Editing a minibinder for a fungal STE-domain-containing protein

The target is an STE-domain-containing protein from fungi: MENKTQTPLKTLDELNFFLSNAPKNWKTGDVIKRFQIYEHEYISCVYWENQHFITGTDIVKALTFRFKIQGHEIKNVKKFEEGIFSDLRNLKPGIDSSLEEPKSPFLELLYKHKCIRTQKKQKVFFWYSVPYDRLYQVKKKKVYVYKQYIYINYYIVFVFFFLY

The starting design is a 78-residue minibinder: MTKKEFIDELAELLRNIASETDDEKQFEYLQKFFDVIVENIGLGSMEILFKLFDKVFEIVEDGDTEGLEEFIKELESQ

Folding the sequences together gives this model.
Amino acid sequence: MENKTQTPLKTLDELNFFLSNAPKNWKTGDVIKRFQIYEHEYISCVYWENQHFITGTDIVKALTFRFKIQGHEIKNVKKFEEGIFSDLRNLKPGIDSSLEEPKSPFLELLYKHKCIRTQKKQKVFFWYSVPYDRLYQVKKKKVYVYKQYIYINYYIVFVFFFLY
Amino acid sequence: MTKKEFIDELAELLRNIASETDDEKQFEYLQKFFDVIVENIGLGSMEILFKLFDKVFEIVEDGDTEGLEEFIKELESQ
Repeated sequence: MENKTQTPLKTLDELNFFLSNAPKNWKTGDVIKRFQIYEHEYISCVYWENQHFITGTDIVKALTFRFKIQGHEIKNVKKFEEGIFSDLRNLKPGIDSSLEEPKSPFLELLYKHKCIRTQKKQKVFFWYSVPYDRLYQVKKKKVYVYKQYIYINYYIVFVFFFLY
Repeated sequence: MTKKEFIDELAELLRNIASETDDEKQFEYLQKFFDVIVENIGLGSMEILFKLFDKVFEIVEDGDTEGLEEFIKELESQ
């Protein structure tokens, strides 16, 4: 029987610990550390040229996981993902990310380890440059503020029709 | 403003709210959407206005834009 709700294999505390500590205690030659959030779904920390990286897809996975564990439903996953990628544009190449040309050696490594599905031109983000808490709070606050605004206008319309 | 102009403007604002990925710009469209409704409240019916509110809520809370163009078409045909 199809299960529409995936069962989390990790807690939020375990995710936060991985995000904070994944680059620590690597042996020479280690390339990747994986954190499994659902059956067949992973977040990868990837070592490349003396730095640790995460893909945009995996940032989306981390934020989506946090949203779901905190009880938020995401009906339109594509729109949610597009919103996060838009927010990630503020993470600039050379400072917060590496902008990789198609089929660069780094993209070939990521593809080999199944961290990306295509080798088109894309950013790969420095591990510690991603502001997970800020990205999460901005999306959470947006929902709250928009709901309050909608409710106020519901009230105005209701009063108009029931008093006049 | 005519009823047709009212519906046309709200439909365009719904499309802008649904497609906008920048949070500040999306909120500006949301504000204008409700400003148009409140300033022209006599051009709407309670049924139509609450359907509009429900649609905006779906777009904002869940990012649910499925069926938006069908909803707009139905709204324009009333």

The structures and the effects of every sequence change described here are computed predictions rather than measurements.

The first candidate is A18→E/D35→E/D64→N. Binder A18 makes a backbone hydrogen bond to target K79, D35 grazes target Y149, and D64 rests against target K75. The candidate roughly matches the starting design in silico, so the edits are dropped. E18 keeps the bond, which needs no particular side chain, while E35 has no steady contact and N64 only brushes target N76. The lost contacts seem to matter little here.

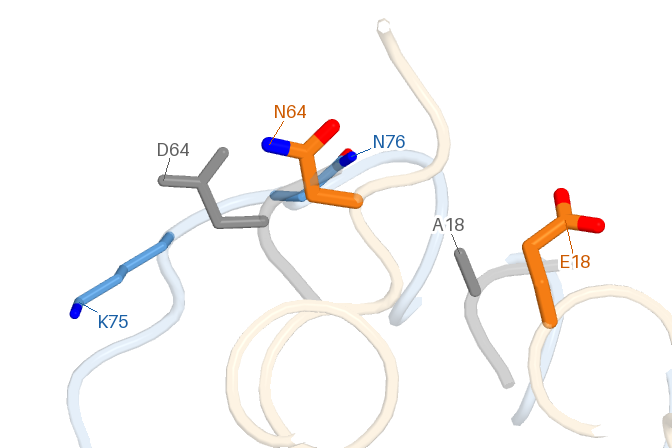
A18→E and D64→N with target K75 and N76; in the close-ups, old side chains are gray, new ones orange and target residues blue. In every panel, a dashed line is a polar contact in that particular model; the text follows the consensus of the predictions, so the two can differ.

Next comes V38→Y/D62→S/T65→D. Binder V38 packs against target I156, D62 has a salt bridge to target K75 and a backbone bond to N76, and T65 hydrogen-bonds to N76. This candidate is predicted to strengthen binding and becomes the parent sequence, the base for further edits. Y38 keeps I156 and also reaches target N153, packing and hydrogen-bonding there. S62 gives up the salt bridge but pairs its backbone with both K75 and N76, and D65 still bonds to N76. Tyrosine's reach and the extra backbone pairing are both plausible gains, though neither is tested alone.

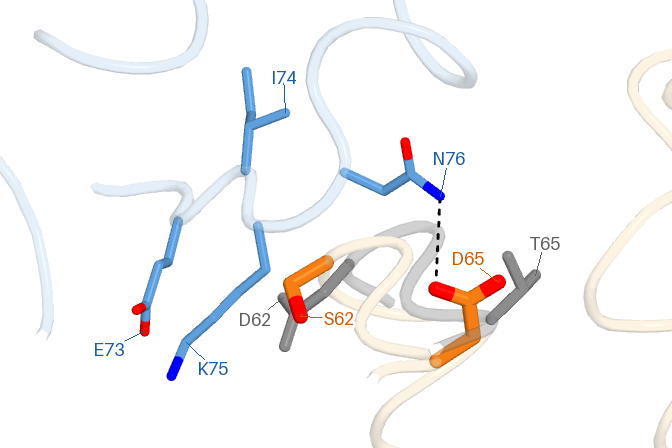
D62→S and T65→D with target E73, I74, K75 and N76.

Q26→E changes a glutamine in the binder's second helix that hydrogen-bonds to target K142. It outperforms the parent sequence in silico by a wide margin and is carried forward. E26 forms salt bridges with target K79 and K142 and packs against Y146, while binder T21 settles against K79. Glutamate is about the size of glutamine, so the likely benefit is a negative charge placed between the lysines.

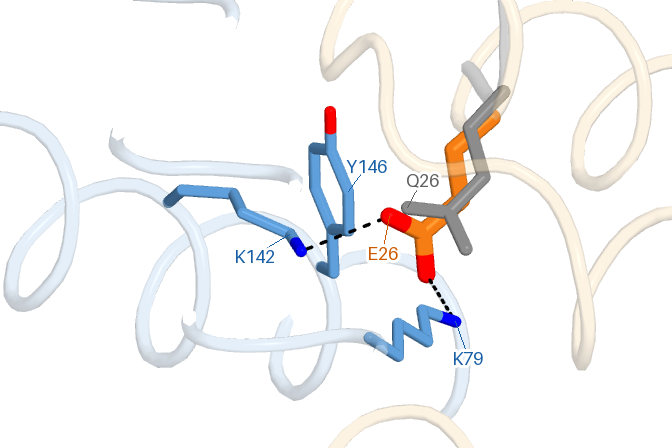
Q26→E with target K79, K142 and Y146.

In the binder's third helix, F57→K replaces a ring that lies against target K147, I150 and Y151. The edit is predicted to weaken binding and is set aside. K57 makes only glancing contact with I150. A flexible, charged chain is probably a poor substitute for a broad nonpolar face, especially beside a target lysine.

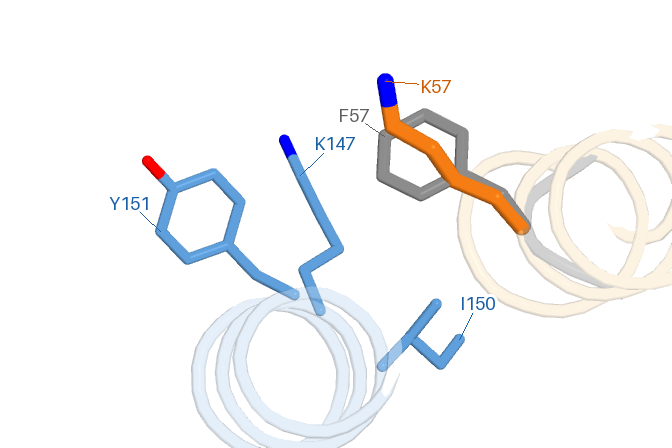
F57→K with target K147, I150 and Y151.

The next candidate is G44→F/F53→E/D64→K. Binder G44, in a loop, skims target F161, F53 packs against target Y154 and V157, and D64 now has a salt bridge to target K75. The result badly underperforms in silico and is discarded. No reliable bound arrangement emerges, so there are no new contacts to read. A charge on a greasy surface, a lysine facing a lysine and the loss of a flexible glycine could each contribute.

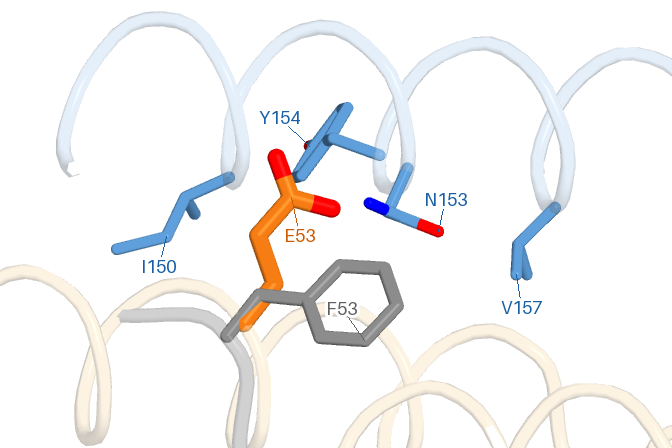
F53→E, overlaid on the parent sequence's pose, with target I150, N153, Y154 and V157.

S62→K alters the binder serine that touches target E73 and K75 and pairs its backbone with K75 and N76. Predicted binding weakens, and the serine stays. K62 gains a salt bridge to E73 but loses the backbone bond to N76. That backbone pairing may be worth more than an exposed charge pair.

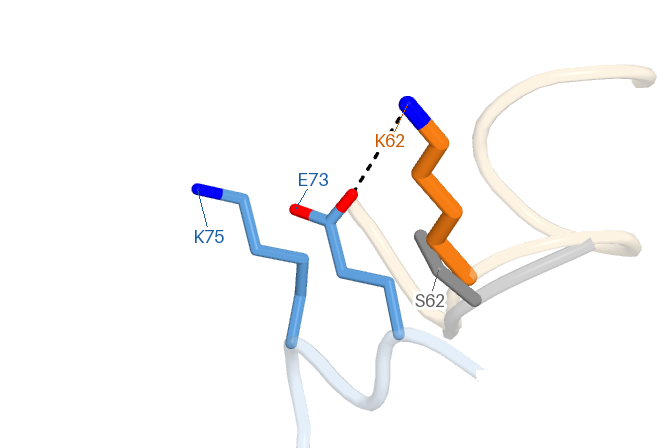
S62→K with target E73 and K75.

With Q31→M, the binder residue in question packs against target Y149. The candidate performs about as well as the parent sequence in silico and is not adopted. M31 lies against the same ring, suggesting that a chain of this length serves whether its tip is polar or not.

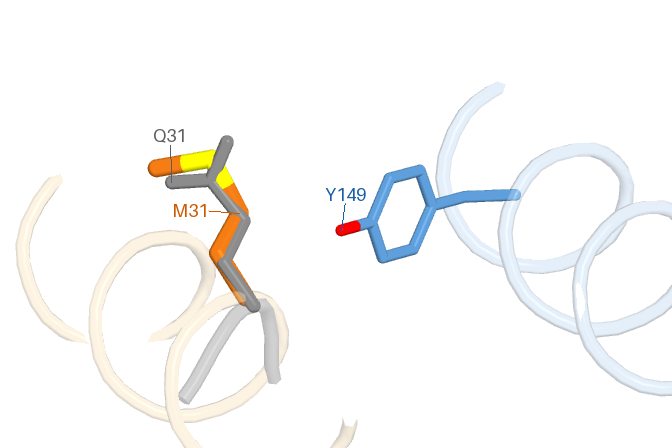
Q31→M with target Y149.

T21→D edits a binder loop residue that sits against target K79 and E82. It is predicted to weaken binding sharply, so T21 remains. D21 loses the K79 contact and brings its negative charge close to E82. Repulsion is the likely cause, and hydrogen bonds gained elsewhere do not make up for it. An acid near K79 apparently helps only if it avoids the target's own acid.

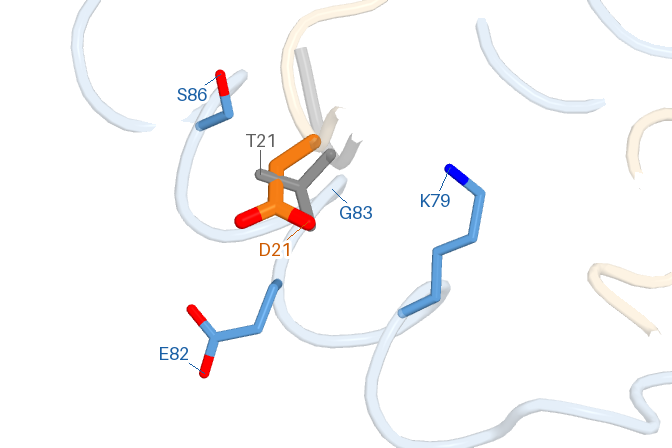
T21→D with target K79, E82, G83 and S86.

In F27→I/M46→P/D65→S, binder F27 starts out against target Y146 and Y149, M46 against F161, and D65 in faint contact with N76. The combination underperforms heavily in silico and is dropped. I27 holds only Y146, and binder L30 loses target I150. P46 still touches F161 and adds F162, while S65 remains marginal. Thinner packing around the tyrosines is the most visible explanation, though the edits cannot be separated.

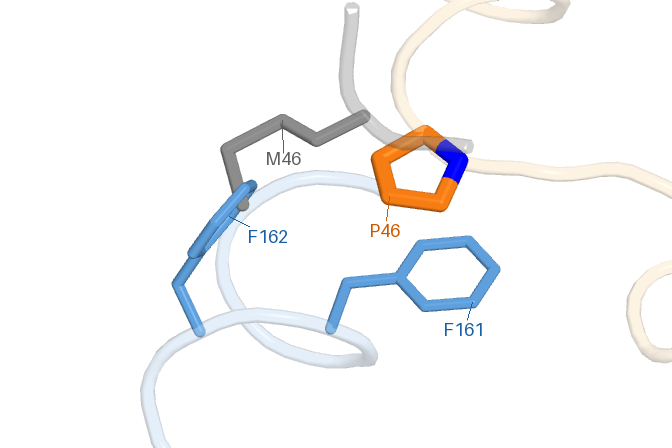
M46→P with target F161 and F162.

Another candidate combines I41→P/F53→L/E61→Q. Binder I41 packs against target F160 and F161, F53 against Y154 and V157, and E61 forms a salt bridge with K147. Binding is predicted to weaken, and the parent sequence stands. P41 has no lasting target contact, L53 keeps the same partners, and Q61 trades the salt bridge for a hydrogen bond and packing. Lost contact with the phenylalanines, a proline disturbing the second helix or the missing charge could be responsible.

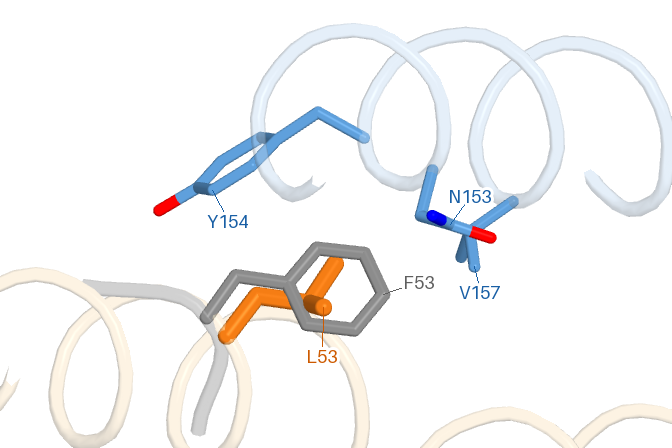
F53→L with target N153, Y154 and V157.

L30→A/L49→F/D64→E involves binder L30, nestled among target Y146, Y149 and I150, along with L49 on target V157 and F161, and D64, paired with target K75. It underperforms by a large margin in silico and is not kept. F49 and E64 preserve their contacts, but A30 scarcely reaches the tyrosines. Binder D23 also loses its hydrogen bond to Y146, and binder V60 leaves I150. The pattern suggests that alanine leaves a gap that loosens its surroundings.

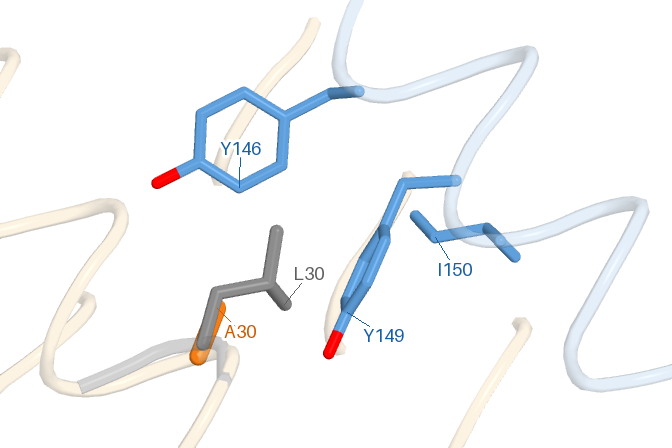
L30→A with target Y146, Y149 and I150.

Next is E20→R/V60→S/D64→A. Binder E20 lightly touches target K79, V60 packs against target Y146 and I150, and D64 has its salt bridge to K75. Predicted binding is much weaker, and the edits are abandoned. The binder has no convincing placement on the target. Removing acids near lysines, adding an arginine and making a nonpolar contact polar are all possible causes.

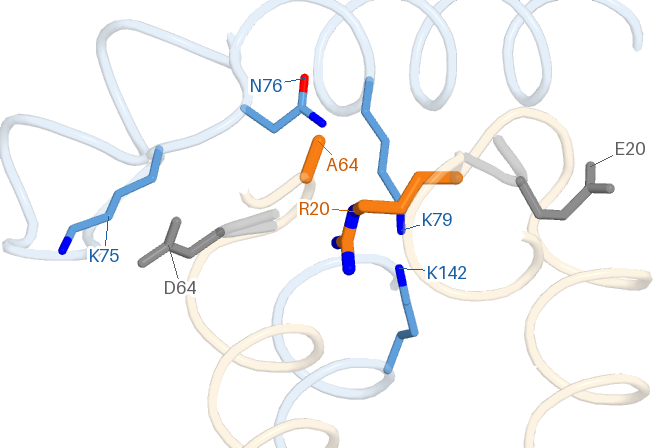
E20→R and D64→A, overlaid on the parent sequence's pose, with target K75, N76, K79 and K142.

D22→Q/D23→Q/L30→R changes the same binder leucine and a pair of aspartates. D22 forms a salt bridge with target R89, and D23 does so with K139 and K142, despite lying near target D87. This candidate greatly underperforms in silico, leaving the parent sequence in place. Here too the bound position is uncertain. Neutral glutamines cannot form salt bridges, and arginine probably fits poorly in the leucine's nonpolar site, but their shares of the loss are unknown.

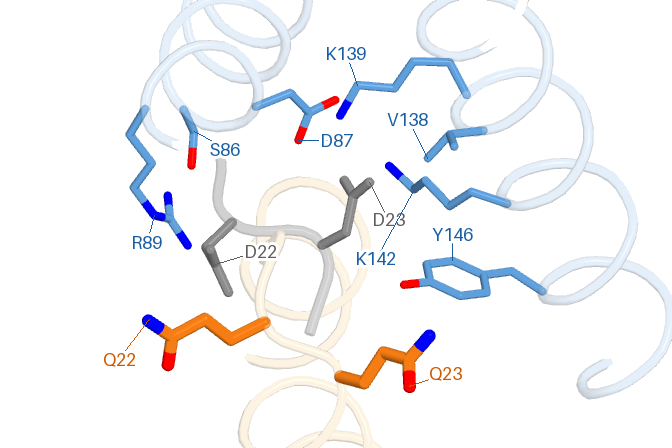
D22→Q and D23→Q, overlaid on the parent sequence's pose, with target R89, K139, K142 and neighboring residues.

The candidate F50→Y/F57→R/S62→L edits the binder's third helix. F50 touches target Y154, V157 and F158, F57 touches K147, I150 and Y151, and S62 pairs its backbone with K75 and N76. It is predicted to weaken binding and is passed over. Y50 retains only Y154, R57 only Y151, and L62 loses the backbone pairing. The latter two changes echo the single edits at those positions, making them reasonable suspects.

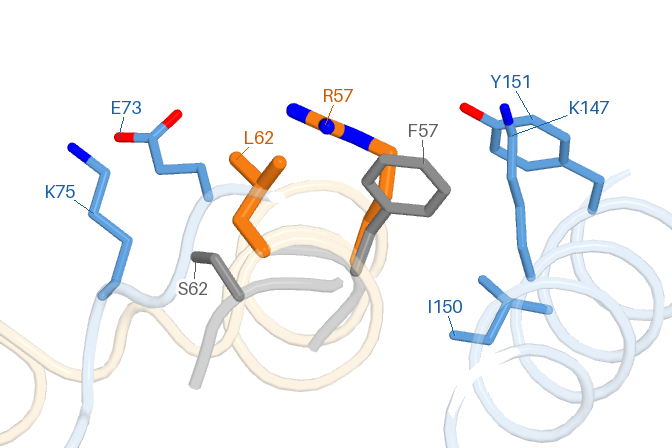
F57→R and S62→L with target E73, K75, K147, I150 and Y151.

M46→P/F50→K/K55→R changes binder M46, which rests on target F161, F50, which spans target Y154, V157 and F158, and K55, which has no steady target contact. The candidate outperforms the parent sequence in silico and replaces it. P46 keeps F161, K50 touches only Y154, and R55 stays clear of the target. Binder Y38 gains packing on V157 and a hydrogen bond to the backbone of N153, but other packing is lost, so the contacts do not clearly explain the gain. The result does suggest that P46, which sits at the start of a helix where proline is often tolerated, was not the main problem in its earlier combination.

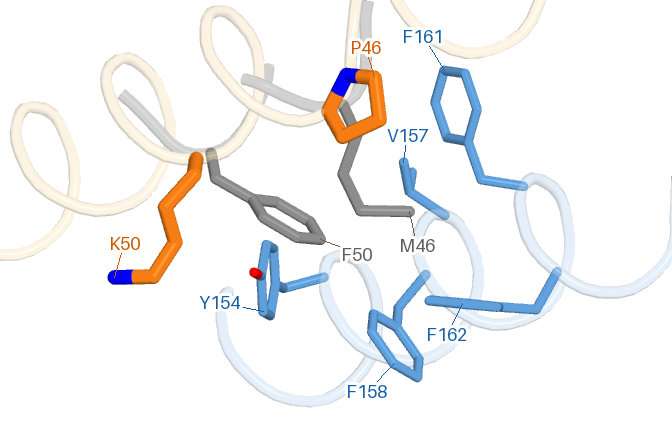
M46→P and F50→K with target Y154, V157, F158, F161 and F162.

That candidate is the best overall. It carries Q26→E/V38→Y/M46→P/F50→K/K55→R/D62→S/T65→D and far outperforms the starting design in silico, with a confidently predicted interface.

Its sequence is: MTKKEFIDELAELLRNIASETDDEKEFEYLQKFFDVIYENIGLGSPEILKKLFDRVFEIVESGDDEGLEEFIKELESQ

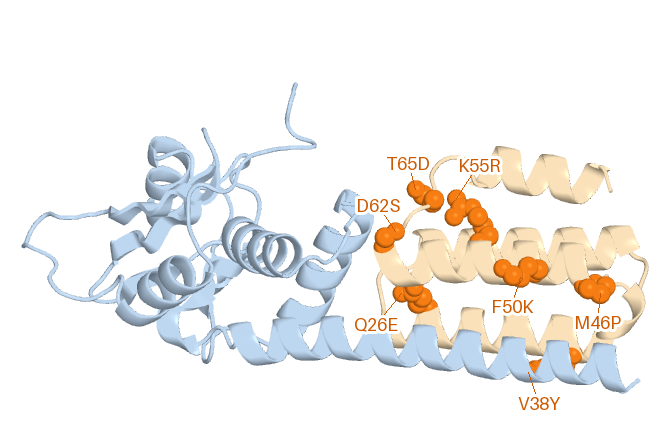
The final complex, with the target pale blue, the binder pale orange and side chains that differ from the start shown as orange spheres.

The predictions favor a binder that covers the target's helical stretch from Y146 to F161 with nonpolar side chains. The clearest case is binder F57, where the ring does better than lysine. Grouped edits also support an aromatic at 27, a leucine-sized residue at 30 and nonpolar residues at 41, 53 and 60, while tyrosine at 38 offers both packing and hydrogen bonds to target N153. Positions 31, 46 and 50 appear more forgiving.

Around that surface, the predictions favor carefully placed acids, above all binder E26 between target K79 and K142. Binder D23, E61 and D64 also pair with target lysines, though their individual value is less certain. At binder position 62, the preference is for a small residue that preserves backbone pairing with target K75 and N76. The changes to avoid are an acid at 21 beside target E82, a long side chain at 62 and, probably, small or charged replacements in the nonpolar patch around target Y146 and I150.